# A nanobody against ClpS, side chain by side chain

A phenylalanine on a loop of ClpS, just after two aspartates, offers a binder an aromatic ring beside a patch of negative charge. Our target is this ATP-dependent Clp protease adapter protein from Roseibium, and our binder is a nanobody. All structures and binding effects here are computed estimates, untested by experiment.

Target: MSDTNLKPRTKPRIKAERPKLYRVVLLNDDFTPREFVVMVLKGEFRLDSSQAEIVMLTAHQKGACVVSVYPKDVAETKADRAVAAAQKHGYPLQFTVEPEE

Starting nanobody: QVQLQESGGGLVQAGGSLRLSCAVSGSSLSIFTMGWYRQAPGKQREFVASITRKGKTNYRDSVKGRFTISRDNAKNTVYLQMNSLKPEDTAVYYCNARYLDRGGGLQVKRYWGQGTQVTVSS

The predicted pose of the binder on its target:
């Protein structure tokens, strides 16, 4: 048996009111201008300039980057609005929403 | 392993229609965001249309109302219906698939087809 104490993988908190969290993931597309990506990250996801730059550059290097984490409905709404803003400009910018581990 | 095969290109008169198909093999279509891109001689490859896993679509402005992207997960195929074609739509059209791979870290995998020629004569 390991020396570390095993904790339950899932355990309700006292109130059992922990919201399930979802991460918004930016997908790189090579066609959306970097300045537009940064503008969306700051405007919709409230990242500051340095955070937005890091996310944009990481997505450029690795193809994807986690933007932020929210309850499901909030994550989906923010991702949908970000995609809609890109659609207005004809850019293929995409975000996905997935459960945080 | 993942392969994309475009078909349906050809010569058509202005005002005509074509339907492009992109058959995906080596993986289920359902995990991809799919797109169509095009490249005319002497120009850079440009975005035409995309469709997410959930079916949300996006189009470049110059094709809105004329082109429709759709996906059929049961046939593992993505389509681009092109109506009211114009000579400026002449290009090689490429299918693109994007997949978020979590197995080796958070990375996007991208796949391109070989392209299909669309020629719109005046």
């Amino acid at each position: 048996m390991s020396d570390t104490n095993l904790k339950p993988r899932t355990k309700p908190r006292i109130k059992a009111e922990r919201p399930k969290l979802y991460r918004v993931v930016l997908l790189n597309d090579d066609f959306t201008p970097r300045e537009f990506v940064v503008m969306v990250l700051k405007g919709e996801f409230r990242l500051d300039s340095s955070q937005a730059e890091i996310v944009m550059l990481t997505a450029h290097q690795k193809g994807a980057c986690v933007v932020s984490v929210y309850p499901k409905d909030v994550a989906e709404t923010k991702a949908d609005r970000a995609v809609a803003a890109a659609q207005k400009h004809g850019y293929p910018l995409q975000f996905t929403v997935e459960p945080e581990e | 392993q993942v392969q994309l095969q475009e078909s349906g290109g050809g010569l058509v008169q202005a005002g005509g229609s074509l339907r492009l198909s992109c058959a995906v093999s080596g993986s289920s279509l359902s995990i991809f965001t799919m797109g169509w891109y095009r490249q005319a001689p002497g120009k850079q490859r440009e975005f035409v249309a995309s469709i997410t896993r959930k079916g949300k679509t996006n189009y470049r402005d110059s094709v809105k109302g004329r082109f429709t992207i759709s996906r059929d997960n049961a046939k593992n195929t993505v389509y681009l219906q092109m109506n009211s074609l114009k000579p400026e739509d002449t290009a090689v059209y490429y299918c693109n698939a994007r997949y978020l791979d979590r197995g080796g870290g958070l990375q996007v995998k991208r796949y391109w087809g070989q392209g299909t020629q669309v020629t719109v004569s005046s």

Numbering runs sequentially along each chain, without an antibody scheme. Initially, nanobody framework residues Tyr37 and Trp112 rest against that ring, the target's Phe31. Each step mutates the incumbent, the best nanobody so far.

## The strand face and its acidic edges

Step 1 combines p.Ser50His, p.Arg102Lys and p.Arg110Lys, and is predicted to bind more tightly than the start. In CDR2, Ser50 only grazes target Gln94, whereas histidine lies against both Gln94 and Pro92. In CDR3, Lys102 preserves the salt bridge to target Glu98, and Lys110 trades a hydrogen bond to the target's Asn28 backbone for a salt bridge with Asp30. Fuller packing and charge pairing may both help. All three carry forward.

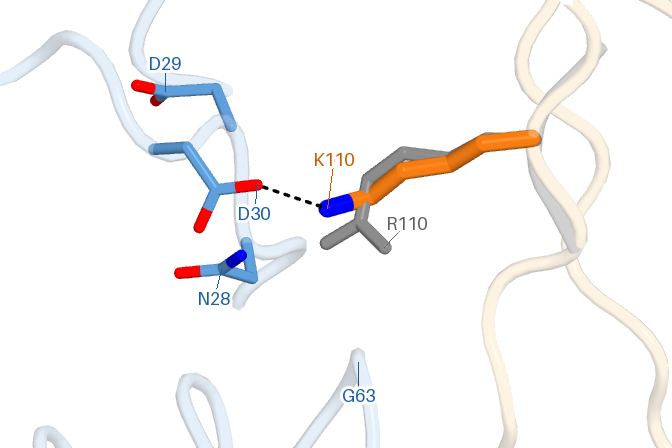
The p.Arg110Lys site near target Asn28 and Asp30, with the old side chain gray, the new one orange and target residues blue. Throughout, dashed lines are the polar contacts of just the one model drawn; only those that persist from model to model count as bonds in the text.

For step 2, consider p.Tyr59Leu with p.Arg98Tyr: predicted affinity falls relative to the incumbent. CDR2 position 59 loses its faint touch on target Gly90. In CDR3, Arg98 hydrogen-bonds to target Gln94, while tyrosine merely brushes Gln94 and Leu27. That lost bond is a plausible cost, though the mutations are not separated.

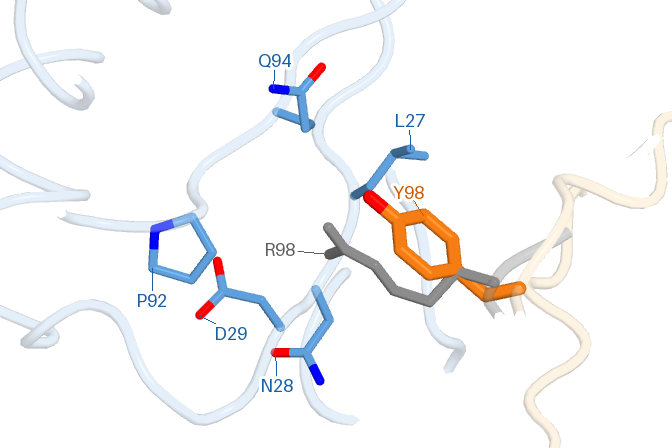
The p.Arg98Tyr site with target Leu27, Asn28, Asp29 and Gln94.

In silico, step 3, p.Thr33Asn, should lower affinity. Thr33 in CDR1 sits against target Gln94 and hydrogen-bonds to it. The asparagine variant cannot be placed reliably, so we can only suspect that a more polar side chain suits this spot poorly.

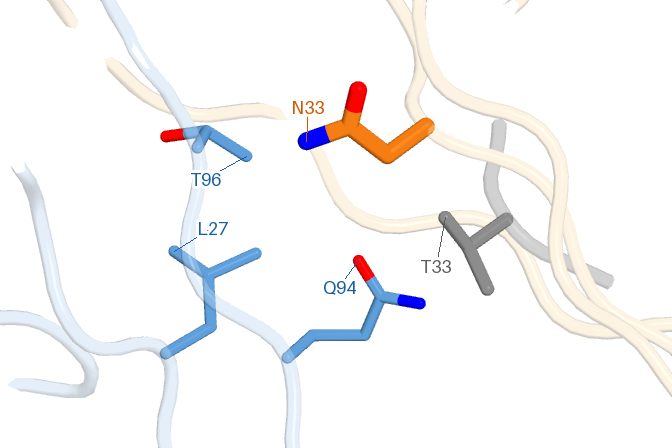
The p.Thr33Asn site with target Leu27, Gln94 and Thr96.

Step 4 brings p.Leu106Ile, p.Gln107Tyr and p.Val108Arg, which together tend to worsen modeled binding greatly. In the incumbent's CDR3, Leu106 contacts target Arg23 and Val25, Gln107 skims Lys62 and Ala64, and Val108 meets Leu27 and Gly63. Added bulk may disrupt this fit, but no dependable pose emerges to show it.

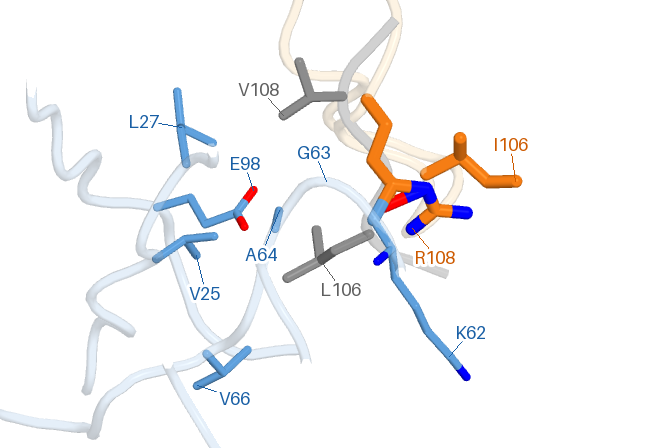
The p.Val108Arg and p.Leu106Ile sites with target Val25, Leu27, Gly63 and Ala64.

In step 5, modeling suggests that with p.Thr33Phe and p.Gln107Ser the binder gains affinity. Phe33 gives up the bond to target Gln94 and covers Leu27 and Thr96, whose nonpolar surfaces should suit a ring. Ser107 stays as peripheral as the glutamine. Elsewhere, binder Arg53 and Leu100 reach target Glu98, while binder Phe47 leaves target Gly90. The ring is the likelier contributor, though not isolated, and both mutations stay.

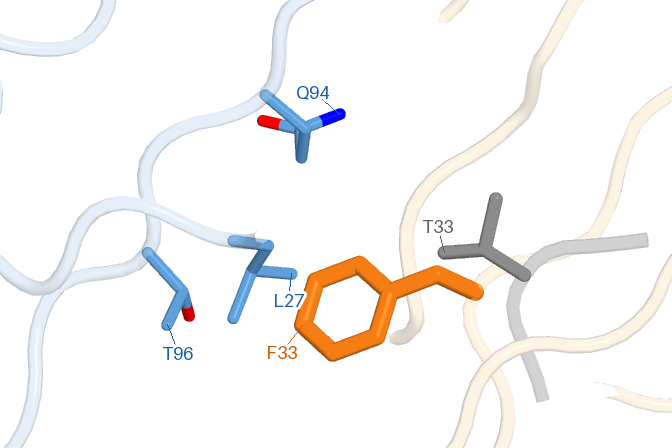
The p.Thr33Phe site with target Leu27, Gln94 and Thr96.

## CDR3 beside target Lys62 and Gly63

The p.Val108Ala variant of step 6 is a keeper, predicted to bind better. Alanine retains the contact with target Gly63 and adds a backbone-to-backbone hydrogen bond with Lys62. Binder Ser107 settles against that lysine too, although binder Lys102 loses its packing on target Glu98. A small side chain probably lets the main chains approach more comfortably.

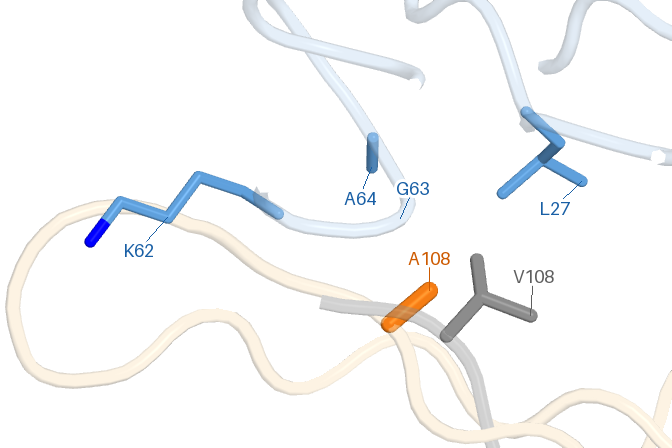
The p.Val108Ala site with target Leu27, Lys62, Gly63 and Ala64.

Step 7, p.Gly104Asp, is probably indistinguishable from the incumbent in modeled affinity. Neither residue makes lasting contact with the target, so the new charge has no evident partner. Glycine stays.

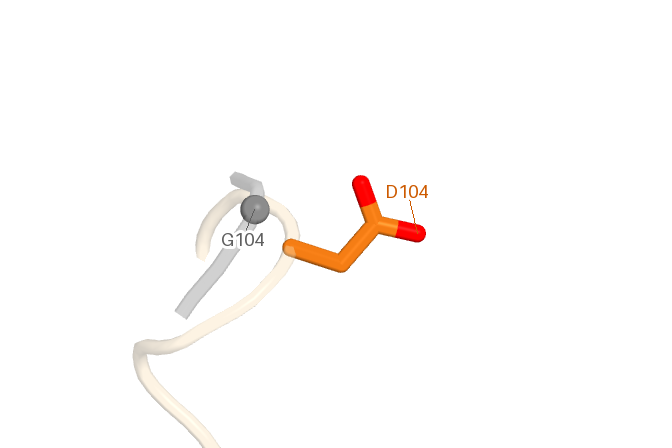
The p.Gly104Asp site, with no target residue close enough to draw.

For step 8, consider the reversions p.Ala108Val and p.Lys110Arg: expected affinity is lowered. Valine keeps the backbone bond to target Lys62 and the contact with Gly63, and arginine still pairs with target Asp30. The contacts do not explain the loss, but they show that the backbone bond does not require alanine.

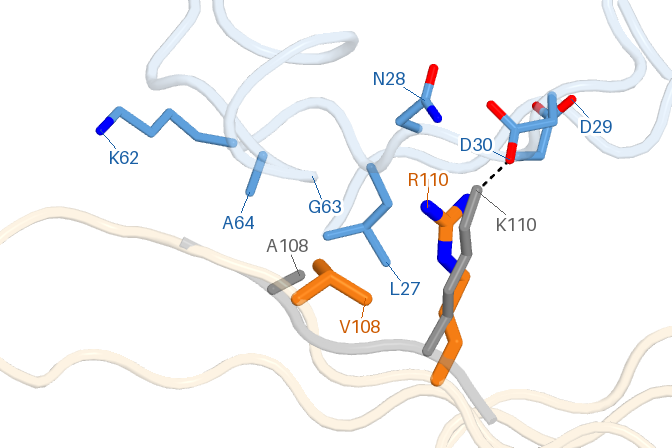
The p.Ala108Val and p.Lys110Arg sites with target Asp30, Lys62 and Gly63.

In silico, step 9, p.Ala108Arg, should lower affinity sharply. Where alanine nestles against target Lys62 and Gly63, arginine leaves the binder without a credible pose. Its length, or its charge near the lysine, may be responsible. This mutation alone could account for step 4.

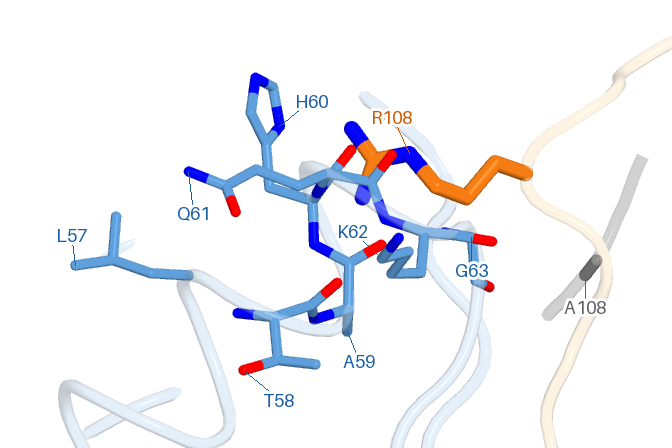
The p.Ala108Arg variant laid onto the earlier design's pose, near target His60, Gln61, Lys62 and Gly63.

## Across the three CDRs

Step 10 joins p.Phe33Asn, p.His50Ser and p.Ala108Val, which tend to worsen predicted binding severely. Asn33 hardly reaches target Leu27 and Thr96. Ser50 gives up histidine's packing on target Pro92 and Gln94 and its hydrogen bond to the latter. Val108 touches target Gly63 and Ala64 but loses the backbone bond, while binder Leu106 and Ser107 leave target Cys65 and Lys62, respectively. The damage is probably shared.

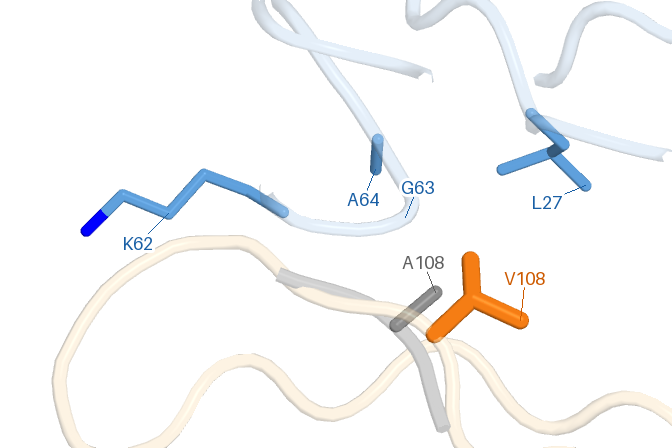
The p.Ala108Val site with target Leu27, Lys62, Gly63 and Ala64.

Modeling suggests that with p.Lys102Asn, step 11, the binder retains its affinity. A hydrogen bond to target Arg23 replaces the salt bridge to Glu98, so this pairing seems exchangeable. The incumbent keeps its lysine.

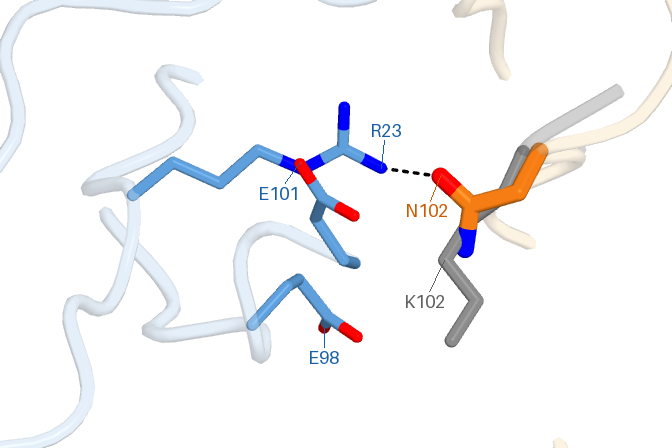
The p.Lys102Asn site with target Arg23, Glu98 and Glu101.

Step 12's variant, with p.Phe33Asn, p.Arg98Leu and p.Lys110Arg, is dropped for weaker predicted binding. Asn33 again scarcely meets target Leu27 and Thr96. Binder Arg98 bonds to the target's Asn28 backbone and leans on Asp29, whereas leucine, unable to donate a side-chain hydrogen bond, touches Leu27 instead. Arg110 swaps the target Asp30 salt bridge for the Asn28 backbone, and binder Arg53 loses target Glu98. The new contacts apparently fail to compensate.

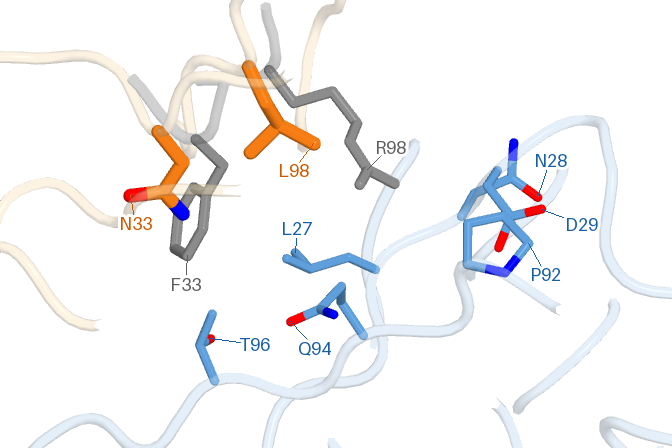
The p.Arg98Leu and p.Phe33Asn sites with target Leu27, Asn28, Asp29 and Thr96.

Step 13 combines p.Tyr59Asp, p.Ser107Trp and p.Ala108Gln, and probably binds more loosely in the model. Asp59 adds a second hydrogen bond to target Gln87, and Trp107 remains against target Lys62. Gln108 keeps alanine's contacts, reaches target Leu27 and bonds to the Asn28 and Gly63 backbones. Binder Phe33 gains target Gln94, but binder Arg98 loses its bond to Asn28, perhaps displaced by the glutamine. More contacts need not mean a better design.

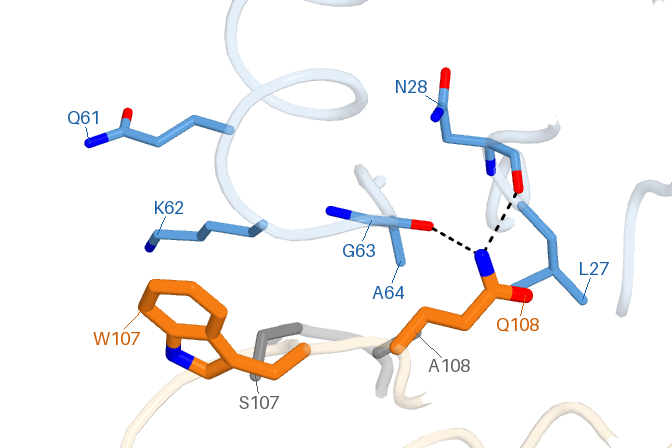
The p.Ala108Gln and p.Ser107Trp sites with target Leu27, Asn28, Lys62 and Gly63.

For step 14, consider p.His50Ser, p.Arg98Leu and p.Ala108Val: computed affinity falls far below the incumbent's. Ser50 barely reaches target Gln94, and Leu98 holds no stable contact, while Val108 preserves alanine's interactions. The contacts point toward positions 50 and 98, without excluding a cost from valine.

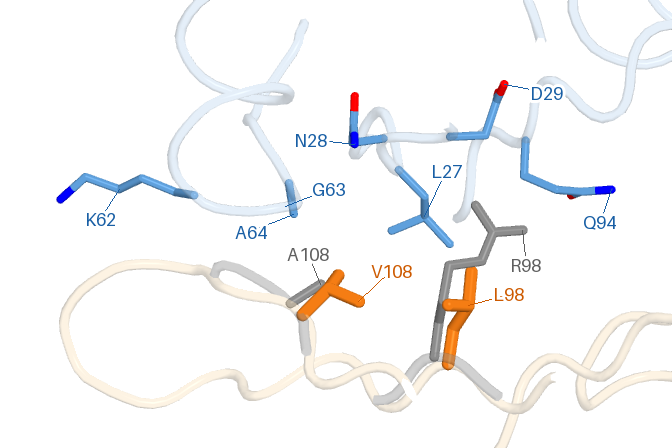
The p.Ala108Val and p.Arg98Leu sites with target Asn28, Asp29, Lys62 and Gly63.

In silico, step 15, p.Arg53Thr with p.Arg98Leu, should lower affinity greatly. It removes the arginine of CDR2 that pairs with target Glu98 and the arginine of CDR3 that meets target Asn28 and Asp29. No trustworthy pose results, but losing two positive charges facing acidic residues is a reasonable explanation.

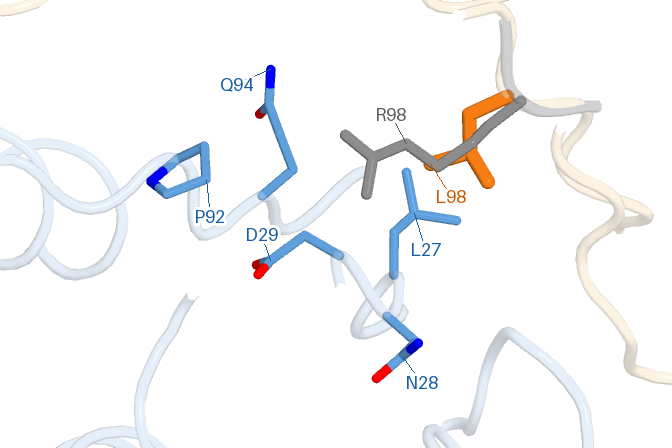
The p.Arg98Leu variant laid onto the earlier design's pose, near target Asn28, Asp29 and Gln94.

## Around target Leu27 and Gln94

Step 16 is p.Phe33Tyr, which tends to worsen modeled binding. Tyrosine keeps target Thr96 and hydrogen-bonds to Glu98, but loses Leu27. With only a hydroxyl added, this comparison suggests that covering the leucine is worth more than the new bond.

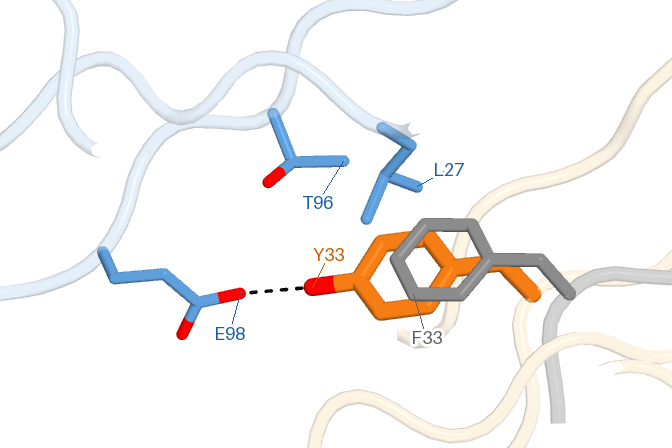
The p.Phe33Tyr site with target Leu27, Thr96 and Glu98.

In step 17, modeling suggests that with p.Asn58Ser, p.Arg98Lys and p.Gly103Ser the binder gains affinity. Ser58 in CDR2 maintains contact with target Gln87, and position 103 remains off the interface. Lys98 keeps the positive charge and the bond to the target's Asn28 backbone, exchanging contact with Asp29 for a hydrogen bond to Gln94. That link may explain the gain, though it is not tested alone. All three are kept.

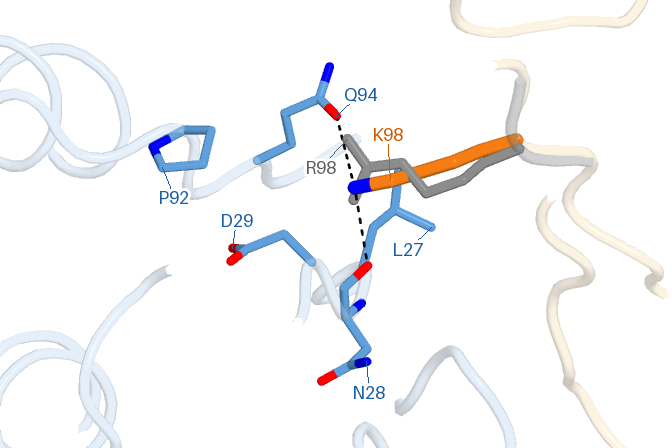
The p.Arg98Lys site with target Asn28, Asp29 and Gln94.

## What the target asks of a binder

The design from step 17 is the best overall, predicted to bind far better than the start, with a confidently modeled interface.

Final nanobody: QVQLQESGGGLVQAGGSLRLSCAVSGSSLSIFFMGWYRQAPGKQREFVAHITRKGKTSYRDSVKGRFTISRDNAKNTVYLQMNSLKPEDTAVYYCNAKYLDKSGGLSAKKYWGQGTQVTVSS

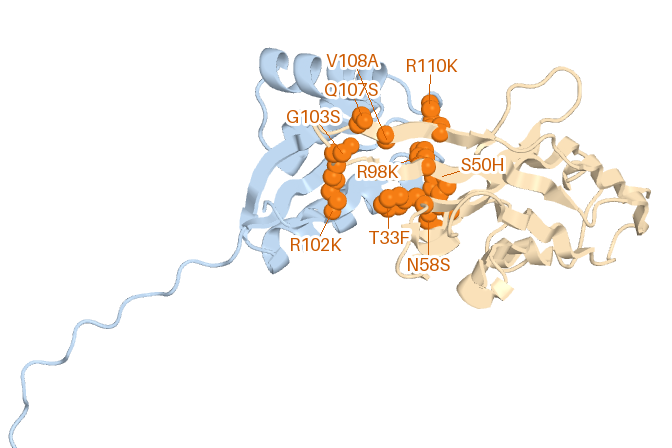
The final complex, with the target pale blue, the binder pale orange and side chains that differ from the start as orange spheres.

The predictions favor close packing across the target's strands: binder Phe33 over Leu27 and Thr96, and binder His50 against Pro92 and Gln94. Alanine at 108 suits the approach to the target's Lys62 and Gly63. Throughout the improvements, the binder retains Leu106, finally lying on target Val25 and Ala64 to Val66, and the framework aromatics around target Phe31.

Around this core, the models favor positive side chains. Binder Lys98 bonds to target Asn28 and Gln94, while binder Lys110, Arg53 and Lys56 pair with target Asp30, Glu98 and Asp80, respectively. Positions 102 and 104 each tolerate the single substitution tried.

The clearest things to avoid are arginine at 108 and asparagine or tyrosine at 33. Serine at 50 and uncharged residues at 98 also look unfavorable, though that evidence comes from combined mutations.